Designing a minibinder for a DUF3263 domain protein

How can a small helical binder cover exposed nonpolar side chains while also satisfying the backbone groups and charges beside them? That is the problem posed by this site on a DUF3263 domain-containing protein from Actinomycetes, where a leucine-rich helical surface adjoins a loop.

Target sequence: MRVRQEPGEAIRWRQRSLLEAEFPADLAATVAADLRLDLHSVLELVDRGCPPELAIRILTPLPDEVGS

Starting binder, 84 residues: SKRFEKYFEKIKKEILDELIDEVDEEGLNFLNIQLEIGVKNQLKPLLEKHEDDSEEEVEKKLKKFKKEMLIRVFLALLEWEESQ

The two are predicted to dock like this:
């Protein structure tokens, strides 16, 4: 069960987590707003040395056409 | 999750084999991290979406999935290598 949250609260929580992980502010805002991105996976890649921009590129969901 | 573990290891190995000649030791470490986290992240929801599909149907979709992941990982590797 997910905790009841307004969408804006989820985005602010995500942004705070990314800033604490030292993401550049503009990138943190972009990633926080894109709820398709699994924050846990993003932070794990960066924690293991992946540059933030590359982590996002790897983790952006594949287009639906891949399943066709 | 047995279907996941089977294909996760298979796809990681296949992508790694395609790119192994393009990397030195540091690049190999980068590549392994991208495959471990990136393939896991993308493969799980794909298999959940198609959990009722036969193995043959799933393998067709995974062939396309592998090509897309290979392209992403290769481009990330090139950009990472340029930043070294």
């Amino acid at each position: 069960m997910r905790v009841r949250q307004e969408p804006g609260e989820a985005i602010r929580w995500r942004q705070r987590s990314l800033l604490e992980a030292e993401f550049p502010a503009d990138l943190a805002a972009t990633v926080a707003a894109d709820l398709r991105l699994d924050l846990h996976s993003v932070l794990e890649l960066v924690d293991r040395g992946c540059p933030p921009e590359l982590a996002i590129r790897i983790l952006t969901p594949l287009p639906d056409e891949v399943g066709s | 999750s047995k279907r996941f573990e089977k294909y996760f290891e298979k796809i990681k190995k296949e992508i790694l084999d395609e790119l192994i000649d393009e990397v030195d030791e540091e690049g190999l470490n980068f590549l392994n991290i991208q495959l471990e986290i990136g393939v896991k992240n993308q493969l799980k929801p794909l298999l959940e979406k198609h959990e009722d599909d036969s193995e043959e149907e799933v393998e067709k979709k995974l062939k396309k999935f592998k090509k897309e992941m290979l392209i992403r990982v290769f481009l990330a590797l090139l950009e990472w290598e340029e930043s070294q």

All structures and binding effects here are computed, and only experiments could confirm them. Each candidate edits the reference, meaning the best binder so far. Residues belong to the binder unless marked as the target's.

Q: What does aspartate in place of Gln42 do?

A: Computed binding goes down sharply. From helix 2, Gln42 hydrogen-bonds to the backbone of target Ile58, Leu59, Thr60 and Leu62. No reliable pose emerges with aspartate, probably because it is shorter and lacks the amide's hydrogen-bond donors.

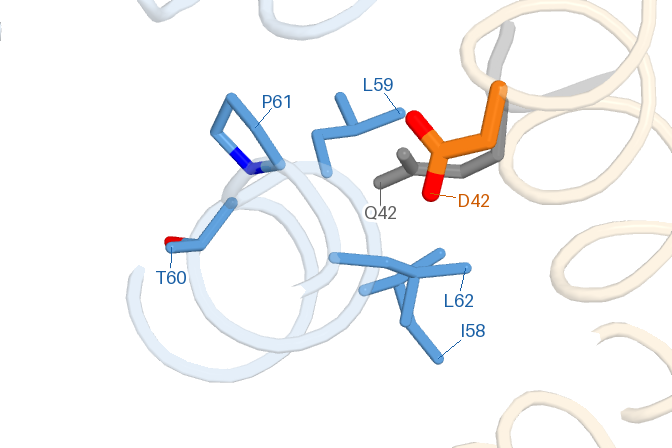
Aspartate (orange) in place of Gln42 (gray), overlaid on the reference pose, with target Ile58 to Leu62 in blue. Here and below, any dashes link polar atoms that lie close in one sampled model; some don't hold up in repeat predictions, and the text doesn't count them.

Q: What about glutamine in place of Phe30, leucine in place of Ile33, serine in place of Gly38 and phenylalanine in place of Arg72?

A: The predicted loss is large, and the pose uncertain. Arg72, on helix 3, hydrogen-bonds to the backbone of target Arg57, Ile58 and Thr60. A phenyl ring cannot, though the other edits may share the blame.

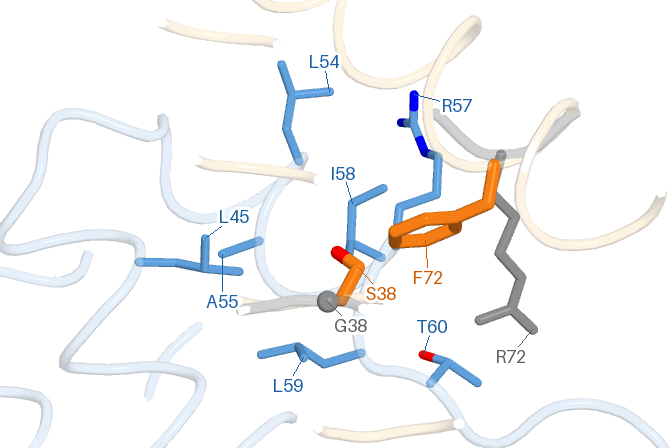
Phenylalanine in place of Arg72 and serine in place of Gly38, overlaid on the reference pose near target Arg57 to Thr60.

Q: How do histidine in place of Ile33, glutamine in place of Glu68 and phenylalanine in place of Met69 fare?

A: Predicted binding is much weaker. The original residues touch target Arg48, Val66 and Leu62, respectively. Packing may be disrupted, but there is no dependable pose to show it.

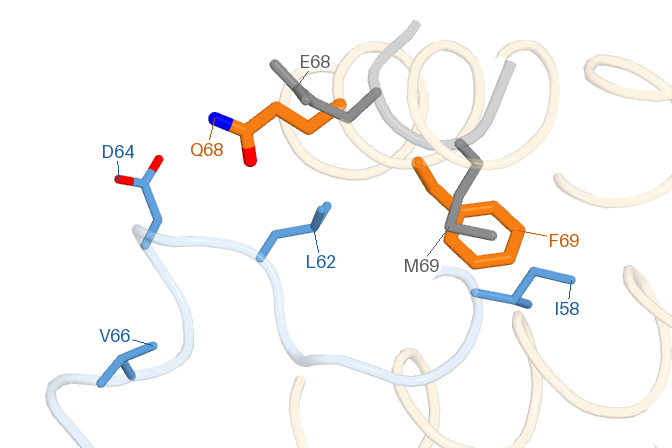
Glutamine in place of Glu68 and phenylalanine in place of Met69, near target Leu62 and Val66.

Q: What follows from methionine in place of Asn41, isoleucine in place of Arg72 and glutamine in place of Glu79?

A: They are predicted to destabilize the complex greatly, leaving its pose unresolved. Lost polar contacts are a plausible cause: Asn41's hydrogen bond to target Ser41, Arg72's bonds to the target backbone and Glu79's salt bridge with target Arg57.

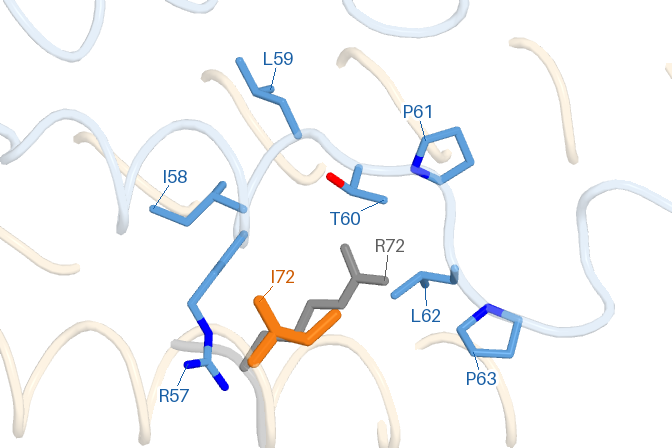
Isoleucine in place of Arg72, beside target Arg57 to Pro63.

Q: And aspartate in place of Glu68, histidine in place of Arg72 and alanine in place of Val73?

A: Computed binding goes far down, with no trustworthy pose. All three helix 3 side chains shorten, and histidine probably cannot span the target backbone as arginine does.

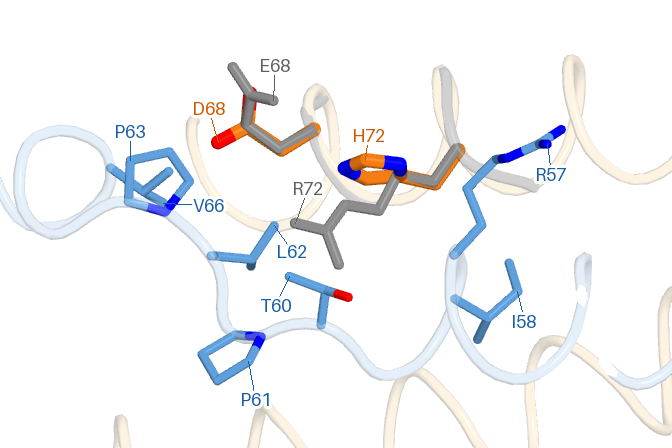
Histidine in place of Arg72 and aspartate in place of Glu68, overlaid on the reference pose near target Thr60, Leu62 and Val66.

Q: What comes of leucine in place of Gln34, lysine in place of Ile37, valine in place of Gly38 and glycine in place of Ala76?

A: The result is a predicted loss and an uncertain pose. Ile37 rests against target Ser41, Glu44 and Leu45, where lysine might partly bury its charge.

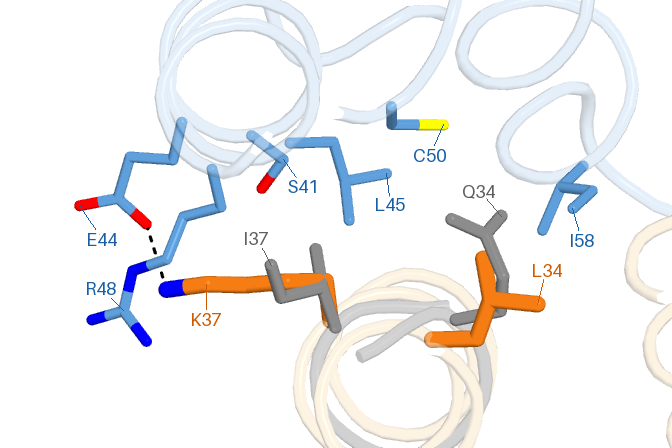
Lysine in place of Ile37 and leucine in place of Gln34, near target Glu44, Leu45 and Ile58.

Q: What does methionine in place of Gln34 do?

A: Computed binding goes up, and this candidate becomes the reference. Gln34 only grazes target Leu45, Cys50 and Ile58, whereas methionine packs against that isoleucine. A flexible, nonpolar chain seems to suit this greasy patch better than an amide.

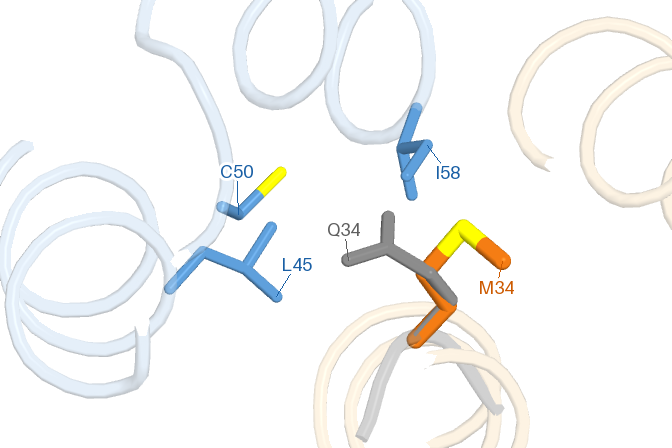
Methionine in place of Gln34, with target Leu45, Cys50 and Ile58.

Q: How about phenylalanine in place of Ile33, lysine in place of Ile37 and tyrosine in place of Ala76?

A: Predicted binding is far weaker. Ile33 contacts target Arg48 and Ala76 contacts target Ile58, so rings might crowd these spots while lysine again adds charge. Without a reliable pose, this remains conjecture.

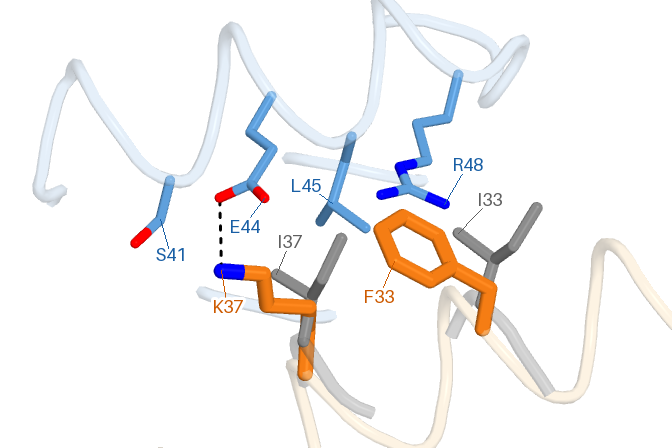
Lysine in place of Ile37 and phenylalanine in place of Ile33, near target Leu45 and Arg48.

Q: What happens with tryptophan in place of Ile33, histidine in place of Gln42, tyrosine in place of Phe65 and leucine in place of Arg72?

A: Computed binding goes down, and the binder shifts. Trp33 and Tyr65 keep their predecessors' partners. His42 hydrogen-bonds to target Glu65 but retains a backbone bond only to target Ile58, and Leu72 offers packing alone. The missing backbone bonds likely matter.

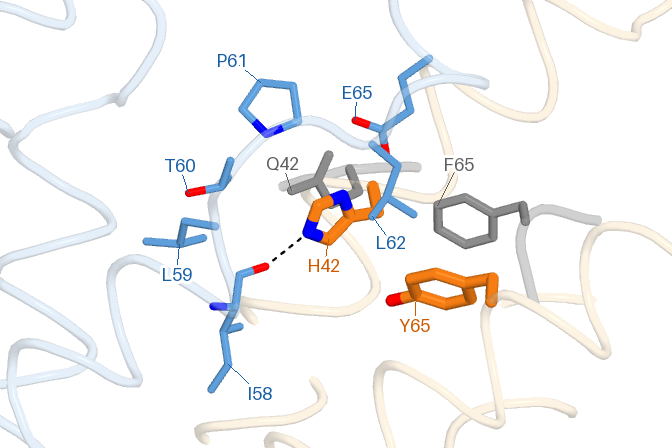
Histidine in place of Gln42 and tyrosine in place of Phe65, near target Ile58, Leu62 and Glu65.

Q: What about serine in place of Gln42, phenylalanine in place of Lys61, lysine in place of Glu68 and asparagine in place of Glu79?

A: A large predicted loss follows. In a shifted pose, Ser42 hardly reaches the target, Phe61 finds no lasting partner, and Asn79 lacks the salt bridge to target Arg57. Lys68 pairs with target Glu65, apparently without compensating.

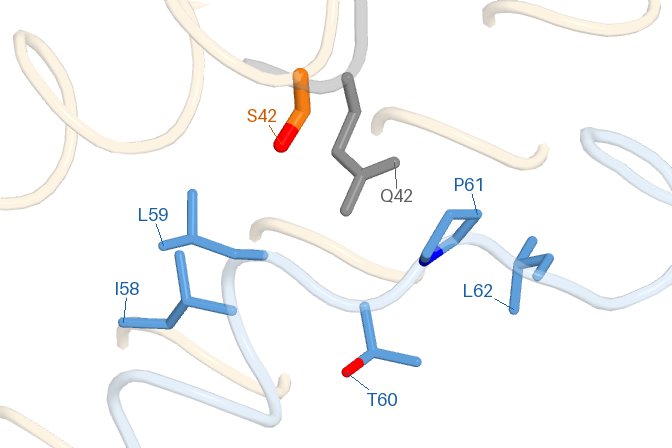
Serine in place of Gln42, beside target Ile58 to Leu62.

Q: How do tyrosine in place of Asn41, serine in place of Gln42 and arginine in place of Lys61 fare?

A: They are predicted to destabilize the complex severely, and no clear pose emerges. Serine again seems too short to replace Gln42's backbone bonds, and tyrosine may crowd target Ser41.

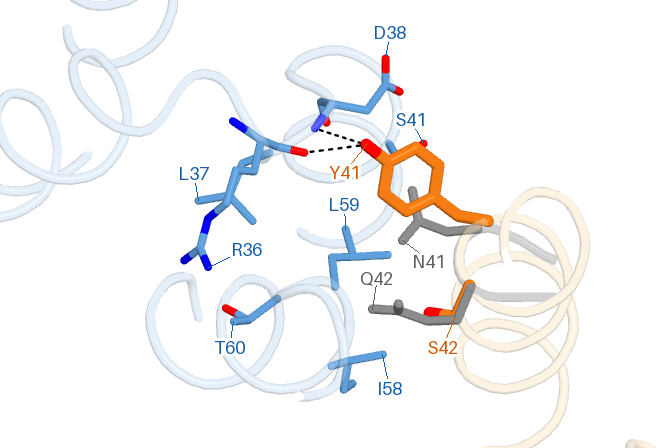
Tyrosine in place of Asn41 and serine in place of Gln42, near target Ser41 and Leu59.

Q: And glycine in place of Ile33, asparagine in place of Gly38, leucine in place of Lys61 and methionine in place of Arg72?

A: Computed binding goes down steeply, with the pose in doubt. Glycine has no side chain to lay against target Arg48, and methionine lacks arginine's hydrogen-bond donors. Either could contribute.

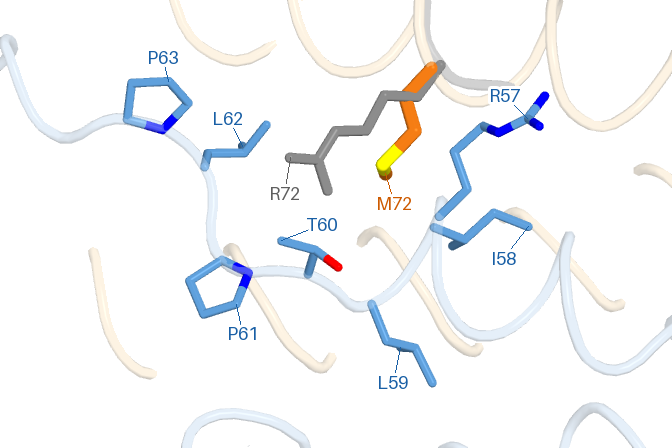
Methionine in place of Arg72, overlaid on the reference pose beside target Arg57 to Pro63.

Q: What follows from arginine in place of Lys40, serine in place of Lys44, arginine in place of Pro45 and aspartate in place of Glu79?

A: They give a predicted gain, and all four enter the reference. Pro45 has no stable target contact, but Arg45 hydrogen-bonds to the backbone of target Arg36 and lies against target Pro61. That added reach may explain the gain, though it is not tested alone. Asp79 keeps the salt bridge to target Arg57 while leaving target Leu54, and neither Arg40 nor Ser44 engages steadily.

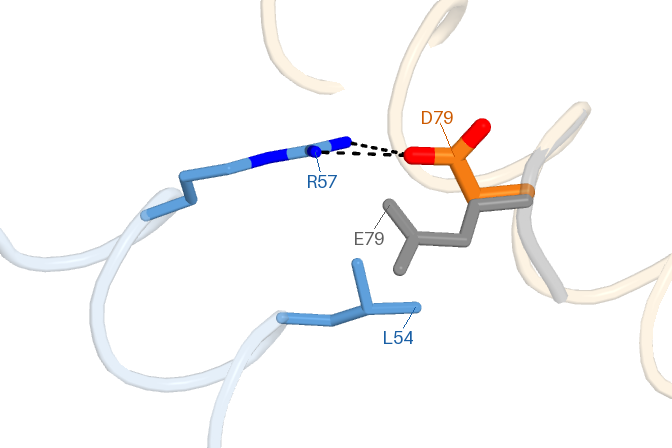
Aspartate in place of Glu79, with target Leu54 and Arg57.

Q: What comes of threonine in place of Ile37, asparagine in place of Lys49, leucine in place of Met69 and leucine in place of Asp79?

A: Predicted binding is weaker. Thr37 keeps the same partners and Leu79 meets target Leu54, but Leu69 only brushes target Leu62. Losing the salt bridges from Lys49 to target Asp64 and from Asp79 to target Arg57 probably adds to the cost.

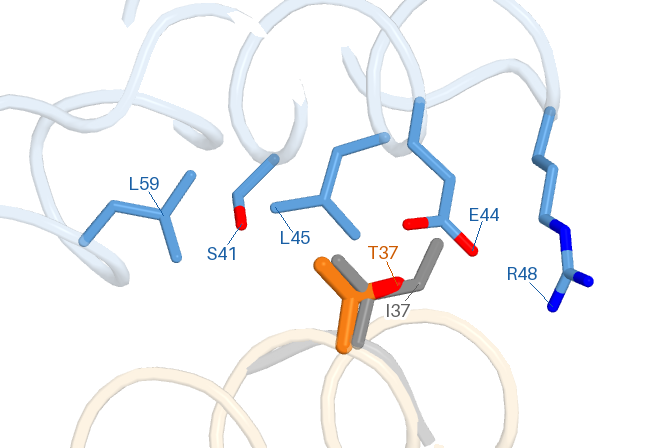
Threonine in place of Ile37, near target Ser41, Glu44 and Leu45.

Q: How about glutamine in place of Glu68, serine in place of Val73 and isoleucine in place of Ala76?

A: This set is predicted to stabilize the complex and joins the reference. Ala76 reaches only target Ile58, while isoleucine also covers target Leu54 and Arg57, plausibly burying more nonpolar surface. Gln68 adds a hydrogen bond to the backbone of target Pro63, and Ser73 makes no lasting contact. Elsewhere, Arg40 pairs with target Glu44 and Trp80 meets target Leu54.

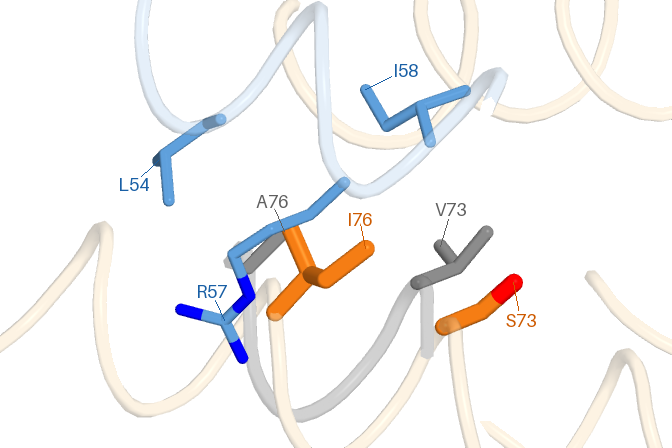
Isoleucine in place of Ala76 and serine in place of Val73, with target Leu54, Arg57 and Ile58.

Q: What happens with leucine in place of Met34, tyrosine in place of Ile37, leucine in place of Gly38 and asparagine in place of Gln42?

A: There is a large predicted loss. Both leucines touch target Ile58, and Tyr37 hydrogen-bonds to target Glu44 and Arg48. However, the shorter Asn42 holds the target backbone only at Leu62, while Arg40 loses its salt bridge and Arg45 its hydrogen bond. These losses appear to outweigh the additions.

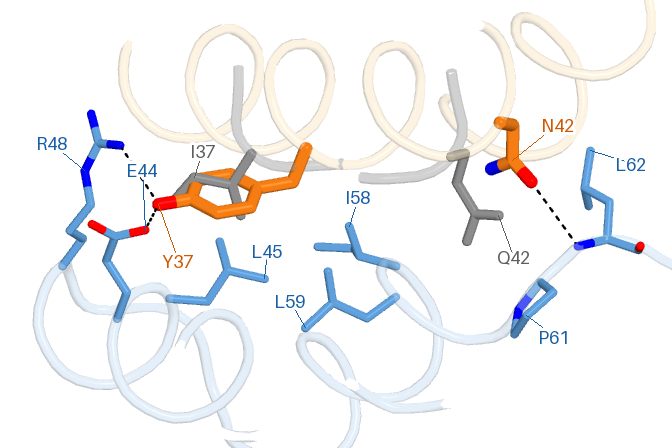
Tyrosine in place of Ile37 and asparagine in place of Gln42, near target Glu44, Arg48 and Leu62.

Q: What does tryptophan in place of Phe30 do?

A: Computed binding goes down. The larger ring keeps target Cys50 and adds target Leu54, but Arg40's salt bridge and Gln68's hydrogen bond disappear. Its bulk may disturb the wider fit, since the local contacts do not explain the loss.

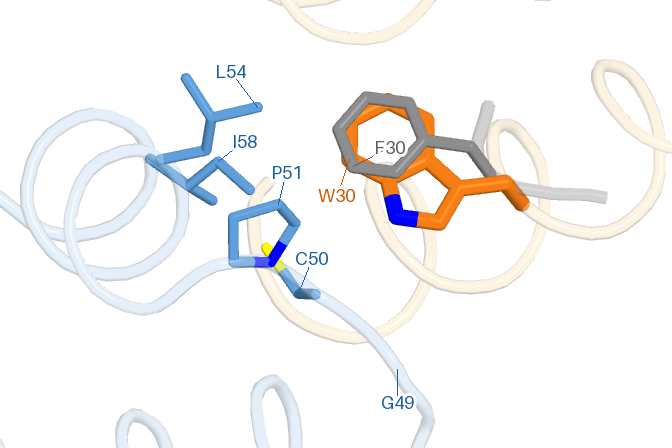
Tryptophan in place of Phe30, near target Cys50 and Leu54.

The best design carries Met34, Arg40, Ser44, Arg45, Gln68, Ser73, Ile76 and Asp79, and its predicted binding is far stronger than the starting binder's.

Final sequence: SKRFEKYFEKIKKEILDELIDEVDEEGLNFLNIMLEIGVRNQLSRLLEKHEDDSEEEVEKKLKKFKKQMLIRSFLILLDWEESQ

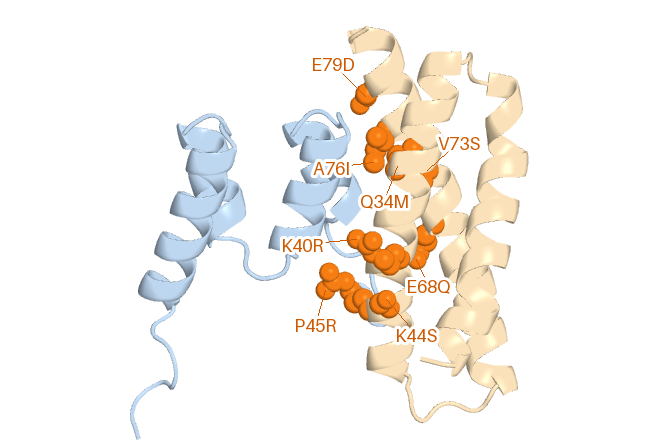
The final complex, with the target pale blue, the binder pale orange and the side chains that differ from the start as orange spheres.

The predictions favor long hydrogen-bond donors that reach the target backbone: Gln42 and Arg72 along target Arg57 to Leu62, supported by Arg45 and Gln68. Every candidate replacing Gln42 or Arg72 loses ground, although only Gln42 is edited alone.

Around these, they favor nonpolar packing, with Met34 and Ile76 on target Ile58, Ile37 on target Leu45, Phe65 and Met69 on target Leu62, and Phe30 on target Cys50. Complementary charges complete the modelled interface, as Arg40, Lys49, Lys64 and Asp79 pair with target Glu44, Asp64, Glu65 and Arg57, respectively. The predictions argue against shortening the central donors, putting tryptophan at position 30 or, more tentatively, trading salt bridges for extra packing.